Nanobody mutations at a helical site on MYXO_02894

The site on UPF0102 protein MYXO_02894, from Myxococcia, posed a problem of grip. Much of it is an alanine-rich helix, whose small nonpolar side chains offer little to hold, while the arginines along it and the loops beside it carry polar groups that need partners once water is displaced. The binder was a nanobody (VHH). All structures and binding outcomes here are computed predictions, with no measured affinities behind them.

Target sequence: MTIEPQDRRRALGAAGEACAASHLESQGYRVLARNVRAGGVEIDLIVERAGLVVFVEVKTRSGRGFGLAHEAVDARKRARLVRGAAAWLASQSRPARRVRFDVISCERAAGGGFHLQHLEAAFDAGG

Starting nanobody: EVQLQESGGGLVQAGGSLRLSCAASGSISSIIAMGWYRQAPGKQREVVAVIAINGWRIYVDSVKGRFTISRDNAKNTVYLQMNSLKPEDTAVYYCNVLLKSRGDTEEWGKGTLVTVSS

The two are predicted to dock like this:
């Protein structure tokens, strides 16, 4: 059975997002949503801990290169994530909360797991 | 359709202050967020600050603590108070609204120039 390259990318992305979610849960966060569409953009993960809502971008790579968390967030990607976060927050029945934006980079390791880098507050947000 | 009118741009010395205003009119019931973006010569347009309809404010690092976004709900007007201005804040500032619609869409103002001289 031959797996198409697009199917491999989807499977890798899903595994990376699951890895990121598990990491965040181990740090005391509760996952509020995954793969949410808001403001015309997709948000990979939304998590919460002690009144802090965190919008998380997950980058997943096979083990062939460095997907550094700080390397890939250009001005356009930041604007889109901010737009999605604003739309999601506007749709919540609860009042505004503290928010943060994080990037998690997941690189597949040779042993079948992921090497993970977590950049907290990749760009700032406030109440 | 929503129309946006920016005002308040101009020339100011470093360390000074300006207040930008953006009034929204038209089909305003669908607005879920308003914000300010800027574009300096030769650079990509970047988000500066966004305020969600429920009051949450989002700022980029470079302006945090210096700029304040606020909104007058009765007038559907968003403000950007810019303090401690630096030459690198020189840019065209654009007002933006995010509209709740099928597919969620944006509308943009024409921009207002802010020049900060050293």
């Amino acid at each position: 059975m031959t797996i198409e390259p697009q199917d491999r990318r989807r499977a890798l992305g899903a595994a990376g997002e699951a890895c990121a979610a598990s990491h965040l849960e181990s740090q005391g966060y509760r996952v509020l949503a995954r793969n949410v569409r808001a403001g015309g953009v997709e948000i990979d993960l939304i998590v919460e801990r002690a009144g802090l809502v965190v919008f998380v971008e997950v980058k997943t790579r096979s083990g062939r290169g460095f997907g550094l968390a700080h390397e890939a967030v250009d001005a356009r990607k930041r604007a889109r994530l901010v737009r999605g976060a604003a739309a999601w927050l506007a749709s919540q029945s609860r009042p505004a909360r503290r928010v943060r934006f994080d990037v998690i980079s997941c690189e597949r390791a040779a042993g079948g797991g992921f090497h993970l880098q977590h950049l907290e507050a990749a760009f700032d947000a406030g109440g | 359709e929503v129309q946006l009118q920016e005002s308040g741009g101009g020339l100011v010395q470093a360390g000074g202050s300006l207040r930008l205003s953006c009034a929204a009119s038209g089909s305003i019931s669908s607005i879920i967020a308003m914000g300010w973006y800027r574009q300096a010569p030769g650079k990509q347009r970047e988000v500066v600050a966004v305020i969600a309809i429920n009051g949450w404010r989002i700022y980029v690092d470079s302006v945090k603590g210096r700029f304040t976004i606020s909104r007058d709900n009765a007038k559907n007007t968003v403000y950007l108070q810019m303090n401690s201005l630096k030459p690198e804040d020189t840019a065209v500032y654009y007002c933006n609204v995010l509209l709740k619609s099928r597919g969620d869409t944006e509308e943009w103002g024409k921009g207002t120039l802010v020049t900060v001289s050293s």

Residues are numbered sequentially along each chain, not by an antibody scheme. At the start, the binder's CDR2 lay across target V82, L89 and the C-terminal tail, while CDR3 reached target G39, R83 and A87. Each mutant was made from and compared with the parent, the best design at that point.

The first mutation, G55L, replaced a CDR2 glycine that had no lasting contact with the target. Predicted binding was essentially unchanged, and the parent was kept. The leucine found no partner either, which probably explains why its bulk mattered so little.

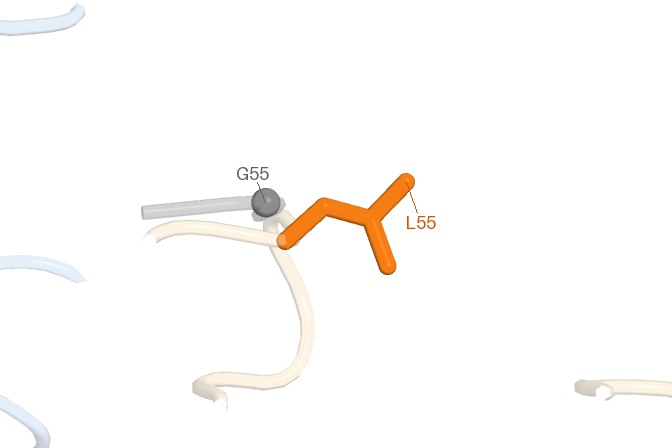
G55L, with the old residue gray and the new one orange; target residues are blue in close-ups, but none is near enough to appear here. These views use one predicted model apiece and draw its polar contacts as dashes; only those that persist from model to model count as bonds in the text.

W56P removed a CDR2 tryptophan that lay against target L89, A96 through V99, G126 and G127. The mutant was predicted to bind far more tightly and became the parent. Proline touched only target L89 and P95, but binder A52 now met target A90, and binder N54 hydrogen-bonded to the backbone of target Q92. The smaller residue may have let the loop settle against the end of the helix.

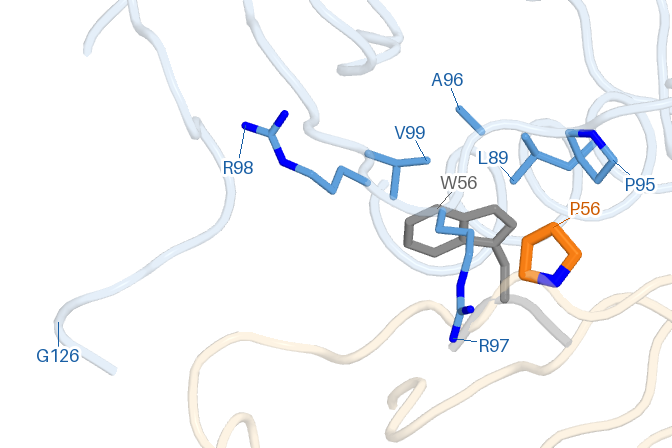
W56P with target L89, P95 through V99, and G126.

I58L altered a CDR2 isoleucine resting on target V82, A85, A86 and F101. Predicted binding was reduced, so the parent stood. Leucine traded target A85 for A125, and binder D61 and K64 gained contacts around target D124, but binder A52 left target A90. A shift from the helix toward the tail may have been a poor exchange.

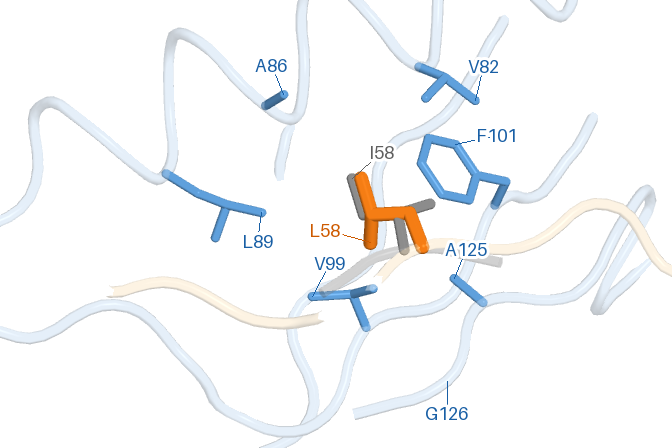
I58L with target V82, A86, F101 and A125.

The next mutant combined P56N with I58L, replacing the proline on target L89 and P95 and the isoleucine on target V82, A85, A86 and F101. Predicted binding improved, and both mutations were carried forward. Binder N56 kept the proline's contacts and added a hydrogen bond to the backbone of target A96, while binder L58 sat on target A86, L89 and V99. Since I58L alone had been unfavorable, the asparagine seems to have made the difference, perhaps through that bond or by reseating the leucine.

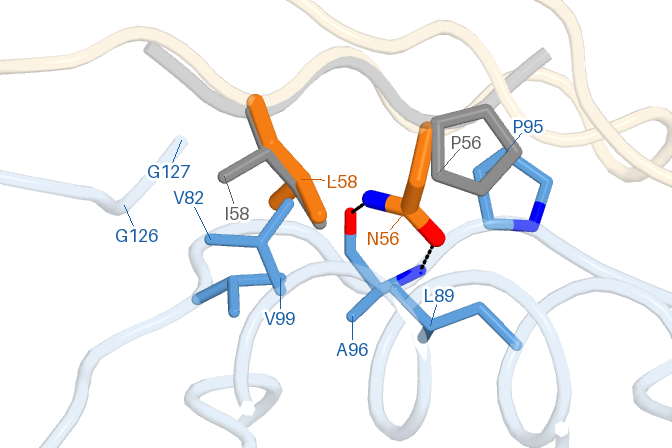
P56N and I58L with target V82, L89, P95, A96 and V99.

N56D put a charge on the residue that touched target L89, P95 and A96 and bonded to the A96 backbone. This mutant was predicted to bind more weakly and was dropped. Aspartate retained a hydrogen bond to target A96 but no longer packed against it. A carboxylate is costlier to strip of water than an amide, a likely drawback among these nonpolar neighbors.

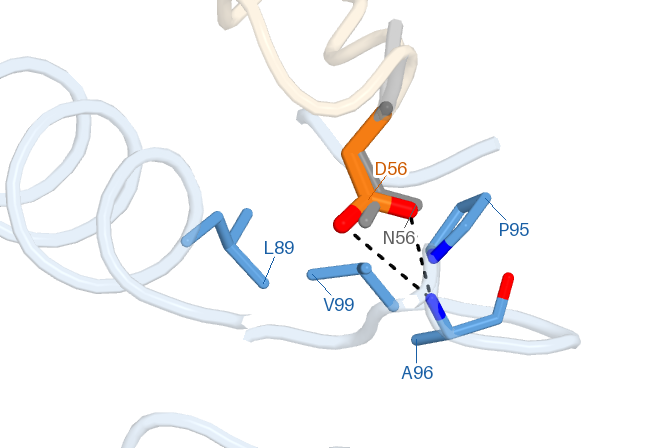
N56D with target L89, P95, A96 and V99.

In CDR3, L98F enlarged a leucine lying against target R83 and A87. Predicted binding was greatly reduced, and leucine stayed. The ring touched target R83 and A86, and binder D104 lost its hydrogen bond to the backbone of target G39. The rigid ring probably fitted poorly and displaced the neighboring part of CDR3.

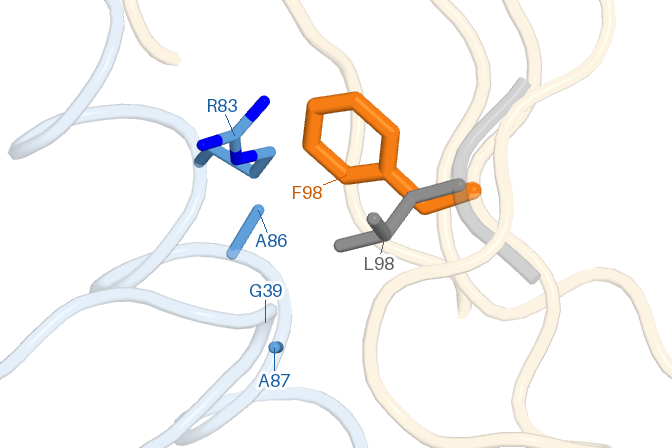
L98F with target G39, R83, A86 and A87.

V50I and L58F together enlarged two CDR2 residues, the valine on target V82 and the leucine on target A86, L89 and V99. The pair was predicted to bind far worse and was set aside. Isoleucine still met target V82, and phenylalanine added target V82, A85 and F101, but binder V47 lost its hold on target V82. Crowding there is plausible, though this mutant alone could not apportion the loss.

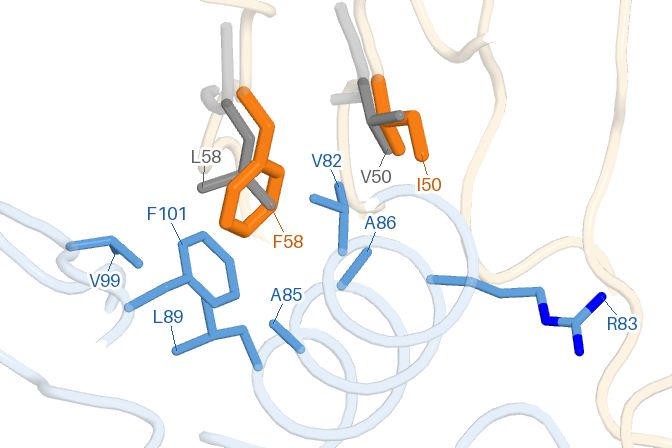
V50I and L58F with target V82, A85, A86, L89, V99 and F101.

N54W replaced a CDR2 asparagine that touched target L89 and hydrogen-bonded to the backbones of target L89 and R94. Predicted binding fell sharply, leaving the parent in place. Tryptophan lay on target A90 and P95 without either bond, and binder N56 lost its packing against target P95 and A96. Helix ends expose backbone carbonyls, which a small amide probably served better than a bulky ring.

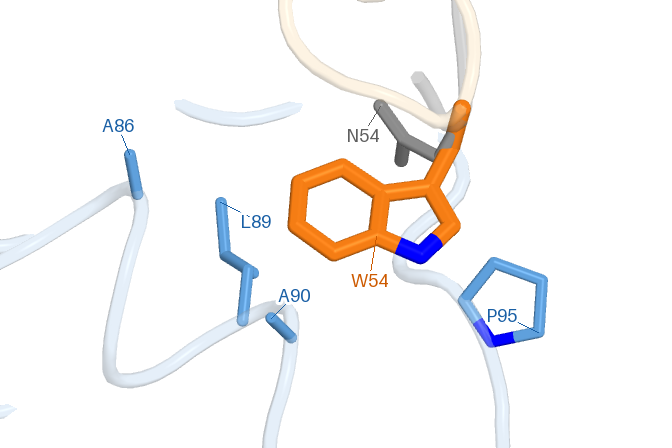
N54W, with the old binder laid onto the new pose, beside target A86, L89, A90 and P95.

N54R exchanged the same asparagine, with its bonds to target L89 and R94, for a long cationic residue. The mutant was predicted to bind much more weakly and was not kept. Arginine touched target A90 and bonded to the backbone of target Q92 instead, while binder N56 and L58 lost contacts. Donating hydrogen bonds was apparently insufficient without asparagine's short reach.

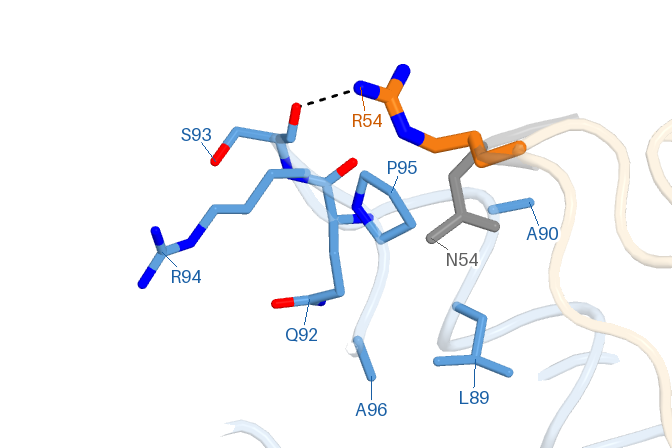
N54R with target L89, A90, Q92, R94 and P95.

Y59N and D104V came together. The CDR2 tyrosine only grazed target D124, whereas the CDR3 aspartate touched target G39 and bonded to its backbone. Predicted binding was far worse, and neither mutation was retained. Binder N59 remained peripheral, V104 met target G39 without the bond, and binder L98 lost target A87. A loosened CDR3 is one explanation, but the tyrosine's removal may also have mattered.

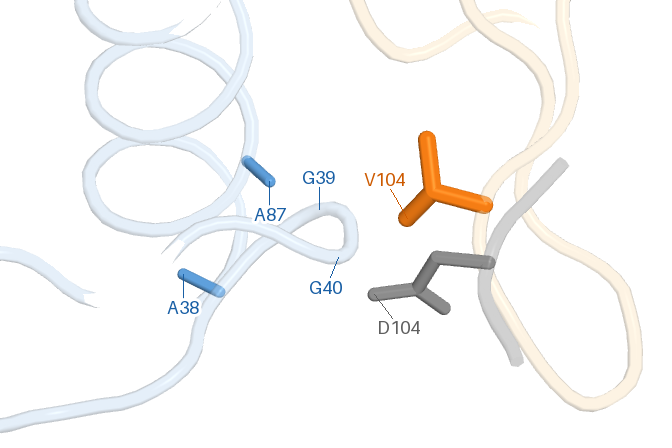
D104V with target A38, G39, G40 and A87.

R57W changed a CDR2 arginine that made no persistent target contact in the parent. The result was a large reduction in predicted binding, so arginine remained. Tryptophan covered target A85, A86, L89, V99 and F101, while binder A52, I53 and N54 lost packing on the helix. The ring seems to have intruded on the patch used by binder L58 and rearranged the loop.

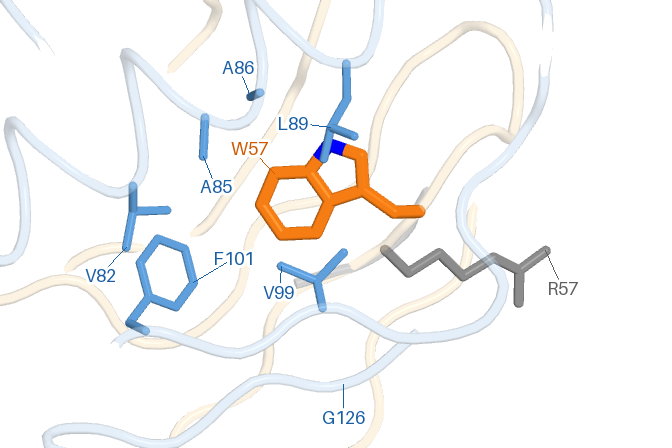
R57W with target A85, A86, L89, V99 and F101.

L98R placed a charge where the CDR3 leucine met target R83 and A87. This mutant was predicted to bind far worse and was discarded. It could not be placed reliably on the target, so no new contacts could be read. Excess size, as with phenylalanine, and repulsion from target R83 are possible causes.

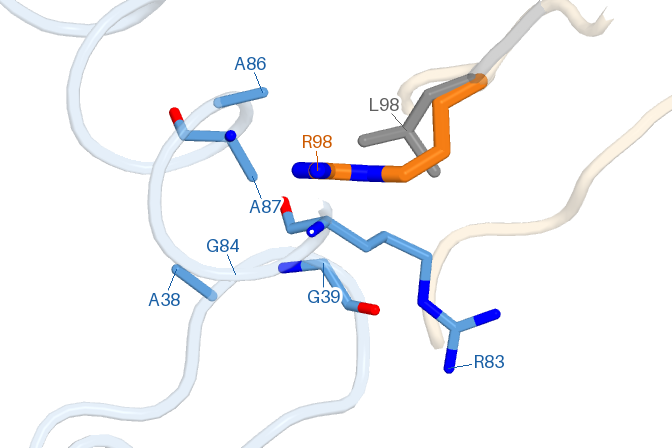
L98R, laid onto the parent's pose, with target G39, R83, A86 and A87.

V50I was then made alone, adding a carbon to the side chain against target V82. Predicted binding was reduced, and valine was kept. Isoleucine still touched target V82, and binder D61 lost its packing against target D124, which hardly explains the result. The space may simply have suited valine. The larger loss in the earlier double mutant suggests that L58F had carried its own cost.

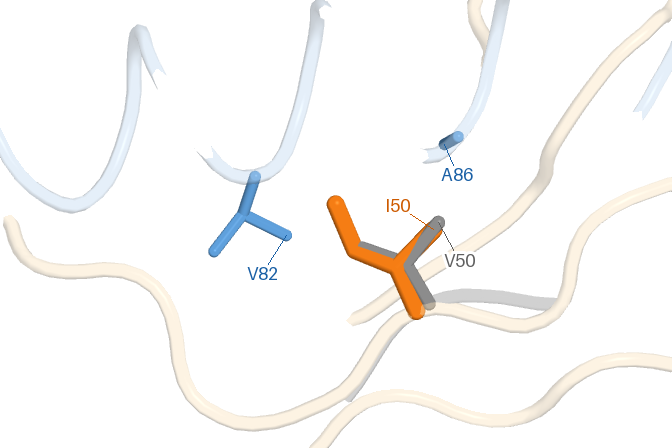
V50I with target V82 and A86.

K100R replaced a CDR3 lysine that had no stable partner on the target. The mutant was predicted to bind better and became the parent. Arginine hydrogen-bonded to target S91 and to the backbone of target A87. Its longer reach and multiple donors probably let it bridge groups that lysine could not hold.

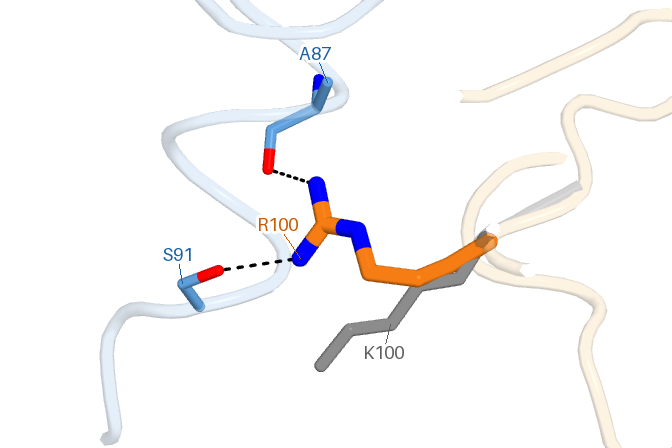
K100R with target A87 and S91.

L58T and Y59R changed adjacent CDR2 residues. In this parent the leucine touched target V82, A86, L89 and V99, and the tyrosine shared a main-chain hydrogen bond with target G126. Predicted binding was much reduced, and the parent was retained. Threonine shifted to target L89 and A96, bonding to the latter's backbone, while arginine only brushed target V99. Binder N54 also lost its bond to target R94. Either mutation could have moved the loop out of place.

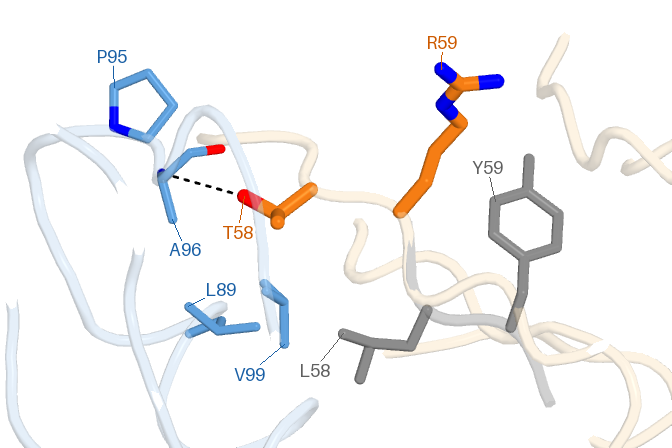
L58T and Y59R, with the old binder laid onto the new pose, beside target L89, P95, A96 and V99.

The best design overall carried W56N, I58L and K100R relative to the start. It was predicted to bind far better than the starting nanobody, with a confidently modelled interface.

Final nanobody: EVQLQESGGGLVQAGGSLRLSCAASGSISSIIAMGWYRQAPGKQREVVAVIAINGNRLYVDSVKGRFTISRDNAKNTVYLQMNSLKPEDTAVYYCNVLLRSRGDTEEWGKGTLVTVSS

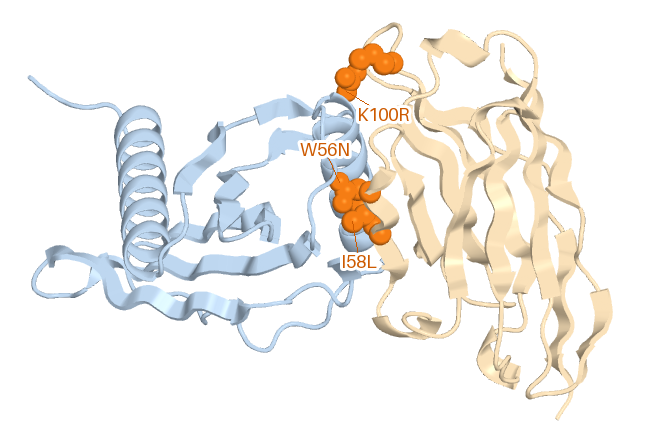
The final complex, with the target pale blue, the binder pale orange and the side chains that differ from the start as orange spheres.

Against this target, the predictions favored modest aliphatic side chains along the helix: binder V50 on target V82, binder L58 among target V82, A86, L89 and V99, and binder L98 on target R83 and A87. Leucine at binder position 58 was favored only in company with N56. At the helix end and the following loop, they favored well-placed hydrogen bonds, from small neutral amides at binder positions 54 and 56 and from arginine at 100. The best design also kept binder D104 bonded to target G39 and binder E106 in a salt bridge with target R83, though neither was tested alone.

The predictions argued against extra bulk at binder positions 50, 54 and 98, tryptophan at 57, probably phenylalanine at 58, and the charges tried at 54, 56 and 98. Large rings at 56, 57 and 58 touched broad stretches of the target, yet predicted binding was better in designs without them.